# Minibinder interface on an Actinomycetes methyl-accepting chemotaxis protein

A lone phenylalanine is the only aromatic residue in this site, a long helical surface made mostly of alanine, valine, leucine and isoleucine. The target is a methyl-accepting chemotaxis protein from Actinomycetes, possibly a single domain of it, and the binder has 86 residues and three helices.

Target sequence: MAQALERHAGAARLRSAGEELVTSIQEVERNVLAATTVATDGQRIAEDANRDVAGLGVSSAEIGQVVTVIQGIAAQTNLLALNATIEAARAGEAGRGFAVVAHEVKELANETAAATTQVGEKVRTIQQQVDGVIASLAQIGGVVERINETQQTIGGVLTEQVAVTRAILD

Starting binder: KLEEIVKEREKLVKELKSGNLTPEEMAKVFKKLAEILGDDIKELIDEINDVLENDGYEEQLEDANERLDFLIKVLTGKDAGVDSSS

In silico complex, binder last:
Amino acid sequence: MAQALERHAGAARLRSAGEELVTSIQEVERNVLAATTVATDGQRIAEDANRDVAGLGVSSAEIGQVVTVIQGIAAQTNLLALNATIEAARAGEAGRGFAVVAHEVKELANETAAATTQVGEKVRTIQQQVDGVIASLAQIGGVVERINETQQTIGGVLTEQVAVTRAILD
Amino acid sequence: KLEEIVKEREKLVKELKSGNLTPEEMAKVFKKLAEILGDDIKELIDEINDVLENDGYEEQLEDANERLDFLIKVLTGKDAGVDSSS
Repeated sequence: MAQALERHAGAARLRSAGEELVTSIQEVERNVLAATTVATDGQRIAEDANRDVAGLGVSSAEIGQVVTVIQGIAAQTNLLALNATIEAARAGEAGRGFAVVAHEVKELANETAAATTQVGEKVRTIQQQVDGVIASLAQIGGVVERINETQQTIGGVLTEQVAVTRAILD
Repeated sequence: KLEEIVKEREKLVKELKSGNLTPEEMAKVFKKLAEILGDDIKELIDEINDVLENDGYEEQLEDANERLDFLIKVLTGKDAGVDSSS
């Protein structure tokens, strides 16, 4: 009688501990699934960011080409205006009206050159940021791949632990 | 639009290089060059700045990079504890 009661109490404690273990394993399984979902959502967020900026790299390169042409126009026009100022001086009084317009063209060329320099710096910054998005996407892809592989391994181990635990309780 | 500007400027430069213009005619050519720089090219630069600043290219890319950097930080095992091999 007393030995039979000890066996029943020991079996009850073992069953209770086993049920707690299964519950804990199931909680870990939910955490693994949640981590996989966060990783997948993270990759989706990264791909959406790439889609949002996909055209900006091409557009910024095209703008950079336009800026380069305008810089050339400004530089060449500045030289033309300088030469025109010299010719106006050599023409004396007959060249005074010409000298005024040549000076105006020179100032506009300088203003154009300054404005295109500022735009060129913005384009370079944008191109660096586009490169940053591309690099971040590659890094996120690698991290998500590793997370998924690790979660599959943990999932397999947890499934096996549940099976073993349930066999013990039987 | 840029092609038209380039062609018009080249035409004006060729007129100046001919060497057959009076000072009054050269002033007219330079006045047209002033219009190209002050009107046509300035408008193009303003459009480019509008796209870069007011359409928010820089801000959109900065926000994207910050979000991606934060996401990488979260994904590389901060408090996750499961990915210790990376």

All structures and outcomes here are computed predictions, not measurements. Each mutant is made from and compared with the template, the best design so far. Substitutions always refer to the binder.

## The two ends of helix 2

A27L+L52E is strongly disfavored by the calculation, which finds no reliable binding pose. In the template, binder Ala27 rests on target Phe98, and binder Leu52 lies against target Lys122 and Ile126. Burying a glutamate there may be costly even beside a lysine, though the leucine at 27 could also contribute.

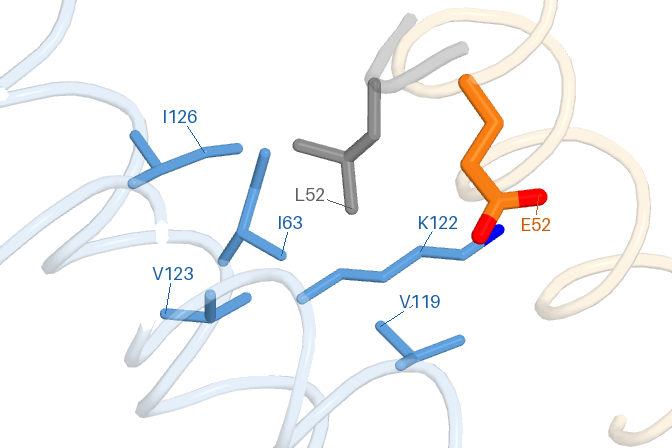
L52E laid onto the template's pose near target Ile63, Lys122 and Ile126, with the old side chain gray, the new one orange and target residues blue. Here and below, any dashes link polar atoms that lie close in one sampled model; only those that persist from model to model count as bonds in the text.

A27E+E58M comes out ahead in the prediction and becomes the template. Binder Glu27 extends the alanine's contact with target Phe98 to Gly97 and Val101. Binder Met58 settles on target Thr125 and Ile126, where the glutamate only grazed the surface. Both plausibly cover more nonpolar area, and their effects cannot be separated.

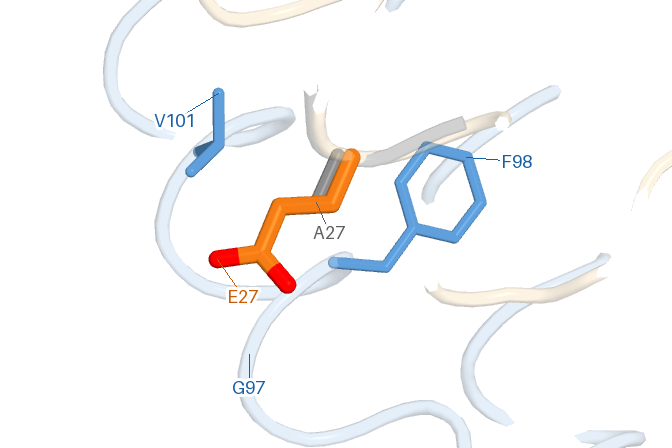
A27E beside target Gly97, Phe98 and Val101.

## The leucines of helix 3

R9E+L52N+L61V+L71Q is far less likely to bind, by the model, and cannot be placed with confidence. Binder Arg9 normally hydrogen-bonds to target Gln76 and Thr77, while the three leucines cover largely nonpolar patches, with Leu61 reaching target Val53, Leu56, Ile126 and Val130. Shortening these side chains or making them polar probably weakens several anchors at once.

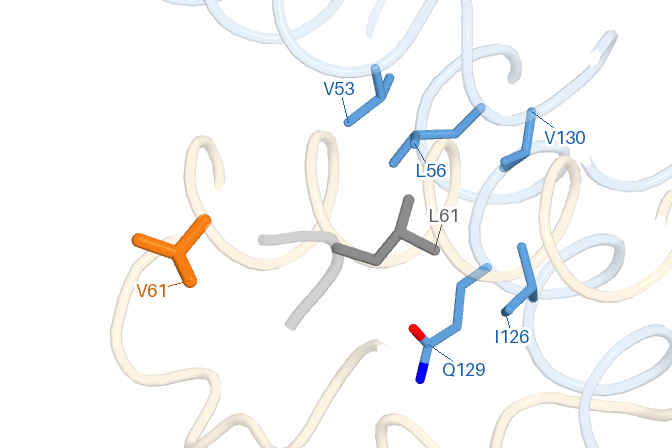
L61V laid onto the template's pose among target Val53, Leu56, Ile126, Gln129 and Val130.

A34I+L71H falls far behind in the prediction, with no dependable pose. Binder Ala34 only brushes target Val105 and Leu108, whereas binder Leu71 fits against target Gly42, Ile45 and Ile140. A polar ring may suit that greasy patch poorly, or the branched isoleucine may fit badly at 34.

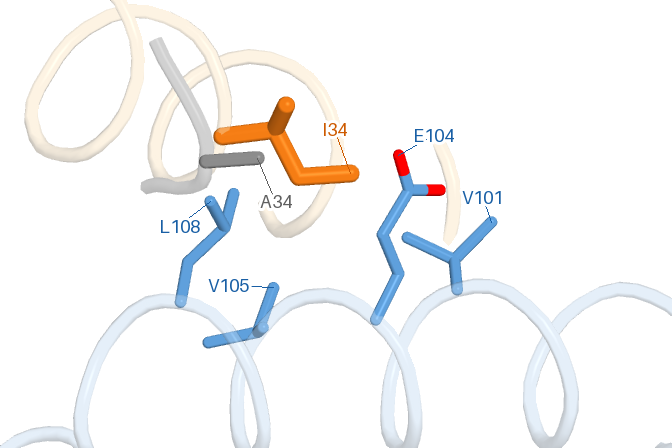
A34I near target Val101, Glu104, Val105 and Leu108.

## Around target Gln76 and Phe98

R9K+E27T is predicted to be neutral, so the template stays. Binder Lys9 keeps the arginine's contact with target Ile73 and its hydrogen bond to Gln76, but loses the bond to Thr77. Binder Thr27 largely gives up the glutamate's contact around target Phe98. Neither lost interaction appears essential, although a new contact between binder Leu16 and target Leu80 may compensate.

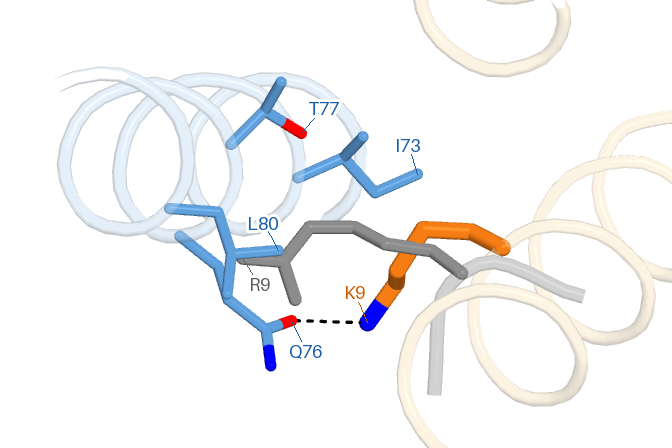
R9K beside target Ile73, Gln76, Thr77 and Leu80.

P23M+F30I+L33A+L52F is heavily disfavored by the calculation and yields no trustworthy complex. The template's Phe30 spreads across target Leu80, Ala81, Ala84, Phe98, Val101, Ala102 and Val105, and its Leu33 also covers Val105. Shrinking both could leave this patch underfilled. The methionine at peripheral position 23 and the ring at 52 may add to the damage.

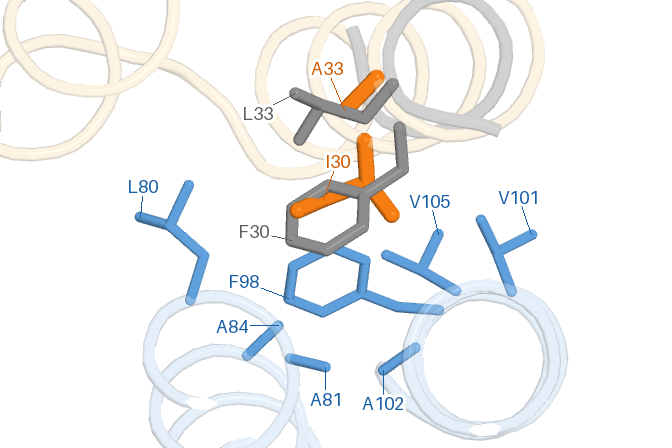
F30I and L33A facing target Leu80, Ala84, Phe98, Val101 and Val105.

## Aliphatic contacts along the binder

With L2Y+I45L+M58Y+L75W, the design is much less likely to bind, by the model, and its position is unresolved. In the template, Leu2 meets target Val66 and Val69, Ile45 meets target Ile70, Ala115 and Thr116, and Met58 meets target Ile126. Binder Leu75 skims target Val143 and Ile147. The added rings may be too bulky for these sites, but no single cause stands out.

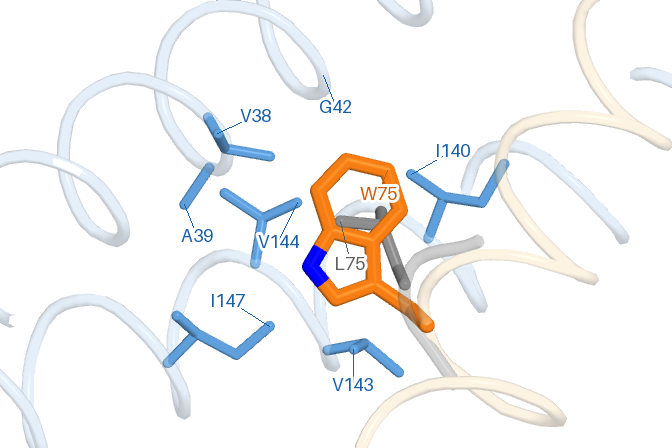
L75W near target Val38, Ala39, Val143, Val144 and Ile147.

V6I+I48V is predicted to be severely deleterious, leaving no credible pose. Binder Val6 has only slight contact with target Val69 and Ile73, and binder Ile48 sits on target Ile63. These contacts do not explain so large an effect from such conservative substitutions.

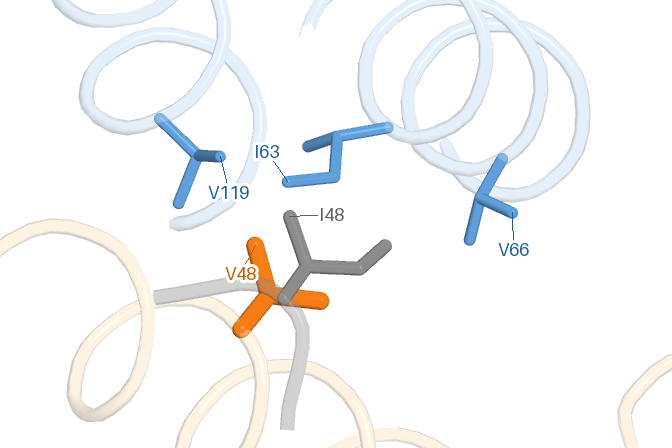
I48V near target Ile63, Val66 and Val119.

R9K+L52F+A64S+I72G comes out far behind in the prediction, without a settled pose. Lysine at 9 was tolerated earlier, and binder Ala64 hardly reaches the target. The likelier causes are a ring crowding Leu52's place against target Ile63, Lys122 and Ile126, and the loss of Ile72's side chain from target Ser136, Gln139 and Ile140. Glycine also tends to destabilize helices.

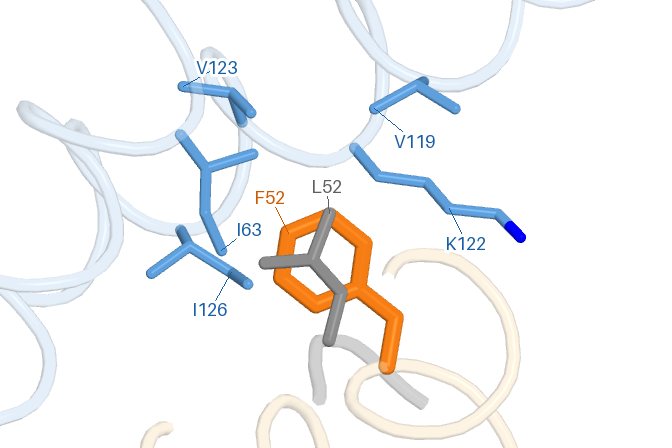
L52F among target Ile63, Val119, Lys122, Val123 and Ile126.

The calculation sharply disfavors L52K+I72L and cannot position it reliably. Lysine at 52 would put a positive charge next to target Lys122 and Ile63, which seems more disruptive than leucine for isoleucine against target Ile140. Every mutant replacing binder Leu52 has fared badly, though none changes it alone.

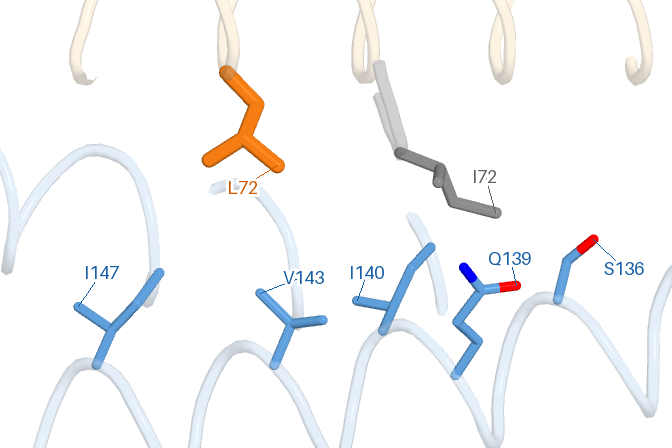
I72L laid onto the template's pose near target Ser136, Gln139 and Ile140.

## Helix 3 from target Leu56 to Ile140

L33F+L61Y is less likely to bind, by the model. Binder Phe33 keeps target Val105 and adds Leu80. Binder Tyr61, however, touches target Gln129 and Val133, abandoning the leucine's contacts with Val53, Leu56, Ile126 and Val130. The ring apparently cannot fit the recess that leucine fills, and binder Leu52 also loses target Ile126.

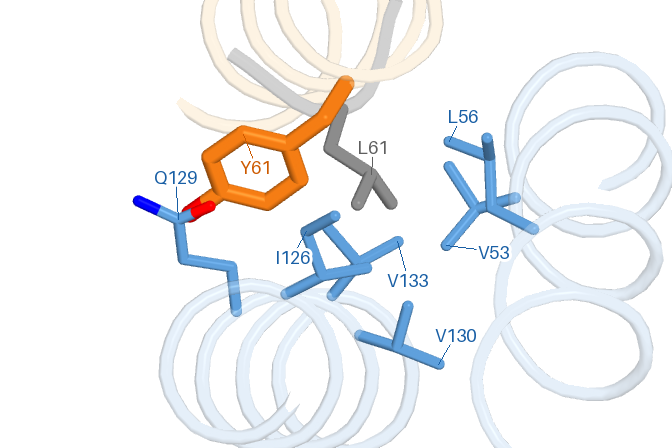
L61Y near target Val53, Leu56, Ile126, Gln129, Val130 and Val133.

V6L+L33V+L71V+I72R is predicted to be deleterious. Binder Leu6 gains a firmer hold on target Val69 and Ile73, and the valines at 33 and 71 keep the partners the leucines had. The clearest loss is at 72, where arginine scarcely meets target Ile140 and leaves Ser136 and Gln139. That position seems to prefer a compact nonpolar side chain.

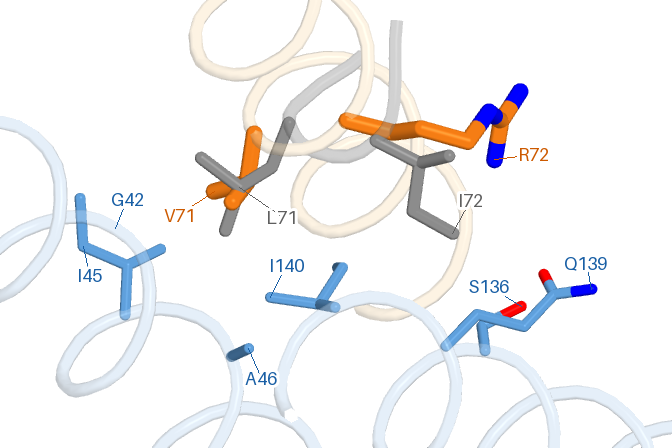
L71V and I72R near target Gly42, Ile45, Ser136, Gln139 and Ile140.

## Polar neighbors of the hydrophobic patches

R9H+Y57I is favored by the calculation and is carried forward as the template. Binder His9 still lies against target Ile73 and Gln76 and hydrogen-bonds to Thr77, though no longer to Gln76. Binder Ile57 retains the tyrosine's contacts with target Leu56 and Ile126. The more compact side chains may allow a closer approach, since binder Val13 now reaches target Gln76, but the contacts explain the gain only weakly.

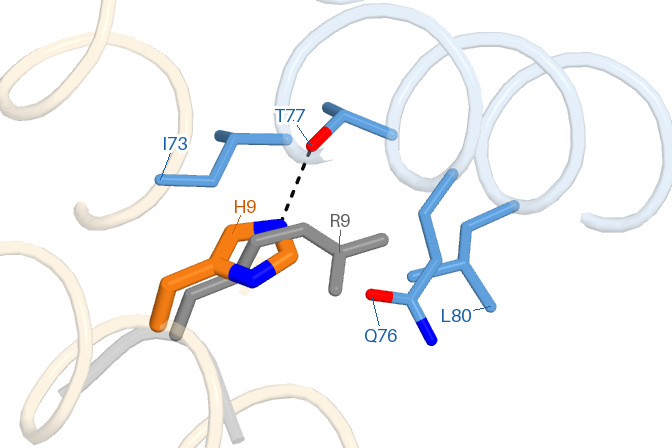
R9H beside target Ile73, Gln76, Thr77 and Leu80.

F30W+A34K+N65K+L68V is predicted to be beneficial and becomes the new template. Binder Trp30 covers the same patch as phenylalanine with a larger ring. Binder Lys34 forms a salt bridge with target Glu104 and lies on Val105. Binder Lys65 hydrogen-bonds to target Gln129 and lies on Val133. Both lysines replace marginal contacts, pairing a nonpolar stem with a charged tip.

Binder Val68 trades the leucine's contacts with target Ala46, Ala49, Val133 and Ser136 for Leu137. Elsewhere, binder Ile48 and Leu52 gain target Val119 and Val123, respectively. No one substitution can be credited.

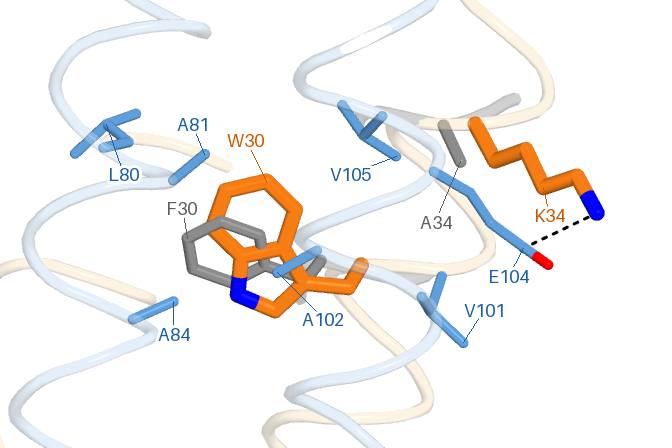
F30W and A34K against target Leu80, Ala84, Val101, Glu104 and Val105.

K31N+Q60E comes out level in the prediction and is not kept. Binder position 31 still touches target Val101, and position 60 still touches target Leu56, although binder Leu61 loses target Val53. Charge seems to matter little at these two positions.

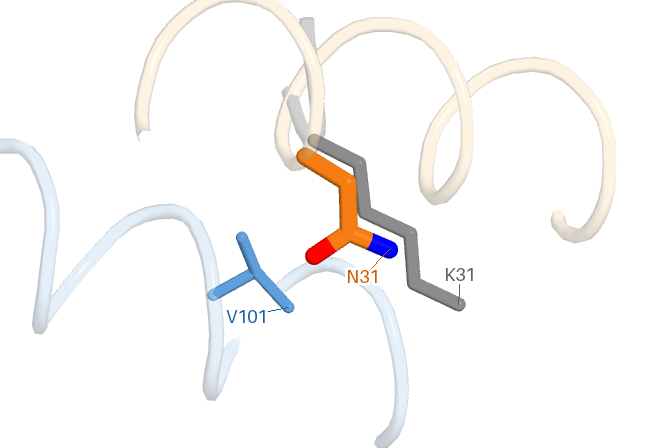
K31N beside target Val101.

## The middle of helix 2

L37Y+A64T is about as likely to bind as the template, by the model, and is set aside. Binder Tyr37 keeps the leucine's contacts with target Thr77, Leu108 and Ala109, adds Ala74, Val105 and Thr112, and hydrogen-bonds to Thr77 and the Ile73 backbone. Binder Thr64 engages target Ala49 and Val53, where alanine made little contact. Losses may cancel these gains, as binder His9, Ile41 and Ile45 let go of target Gln76, Ile73 and Ile70, respectively.

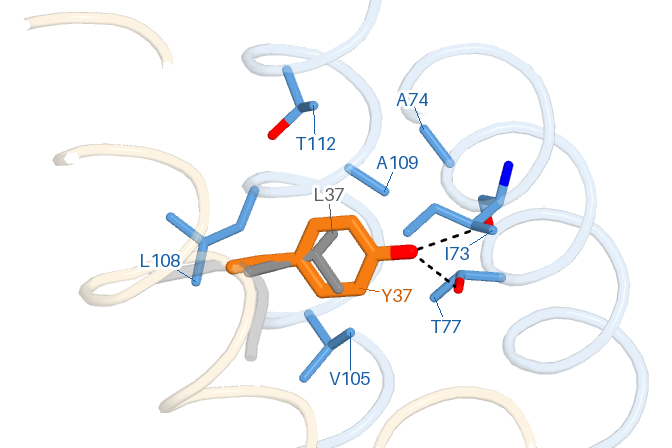
L37Y among target Ile73, Ala74, Thr77, Leu108 and Thr112.

L37Y+V51D is neither favored nor disfavored by the calculation, and the template stands. Binder Asp51 has no lasting target contact, but the valine only grazed target Ile63. Binder Tyr37 makes the same hydrogen bonds, and the same neighboring contacts disappear. The repetition suggests that the tyrosine earns its new interactions by displacing others.

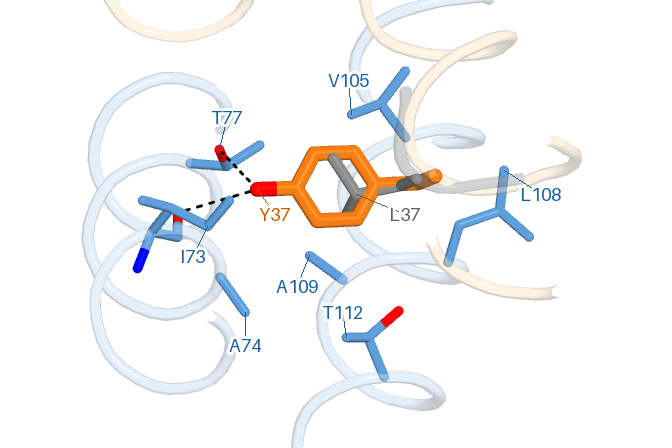
L37Y near target Ile73, Thr77, Ala109 and Thr112.

W30F+K34S+I45L+K65F comes out behind in the prediction. Binder Phe30 no longer reaches target Phe98, and Ser34 loses the salt bridge to target Glu104. Binder Leu45 keeps target Ile70 but drops Ala115 and Thr116, while Phe65 stays on target Gln129 and Val133 without the hydrogen bond. The combined loss of polar pairing and packing probably accounts for the decline.

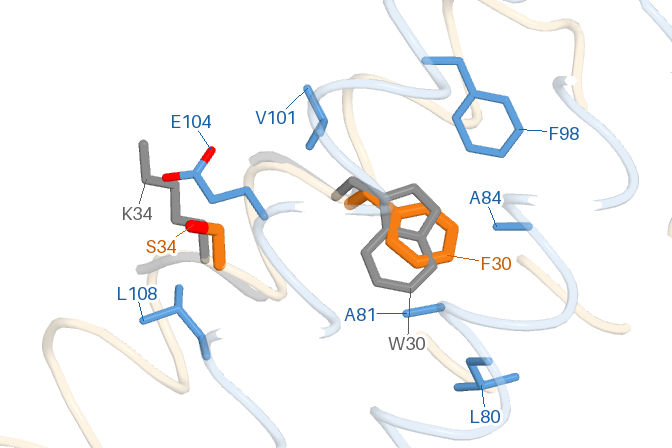
W30F and K34S near target Leu80, Phe98, Val101, Glu104 and Leu108.

## The whole interface

The best design carries R9H+A27E+F30W+A34K+Y57I+E58M+N65K+L68V. It is far more likely to bind than the starting design, by the model, and its interface is predicted with confidence.

Final binder: KLEEIVKEHEKLVKELKSGNLTPEEMEKVWKKLKEILGDDIKELIDEINDVLENDGIMEQLEDAKERVDFLIKVLTGKDAGVDSSS

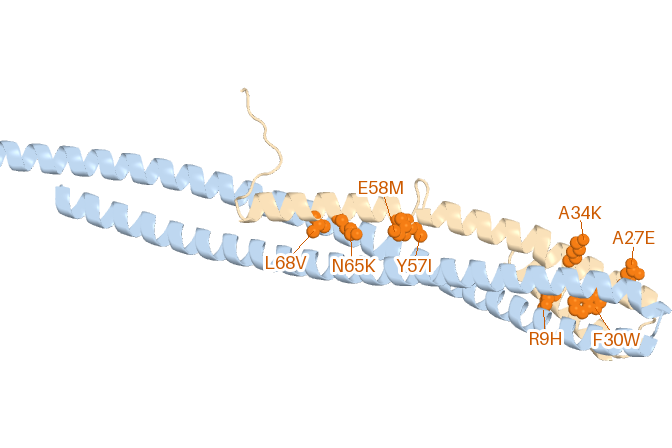
The final complex, with the target pale blue, the binder pale orange and side chains that differ from the start as orange spheres.

The predictions favor a long hydrophobic face, with a large aromatic at binder position 30 beside target Phe98 and mostly aliphatic side chains elsewhere. The best design has leucine at 52 against target Ile63 and Val123, at 61 against target Val53, Leu56 and Ile126, and at 71 against target Ile45 and Ile140. Isoleucines at 45, 48, 57 and 72 extend that face.

Polar groups appear to belong at its margins: histidine at 9 for target Thr77, lysine at 34 for target Glu104, and lysine at 65 for target Gln129. Binder Glu53 and Arg67 add salt bridges to target Lys122 and Asp52, respectively. Positions 27, 31, 51 and 60 tolerate some variation, and tyrosine at 37 offers no net predicted gain.

The predictions argue against replacing Leu52, putting a polar residue at 71 or a ring at 61, shrinking the aromatic at 30 to an aliphatic residue, and placing glycine or arginine at 72. Each of these cautions is inferred from mutants carrying several substitutions.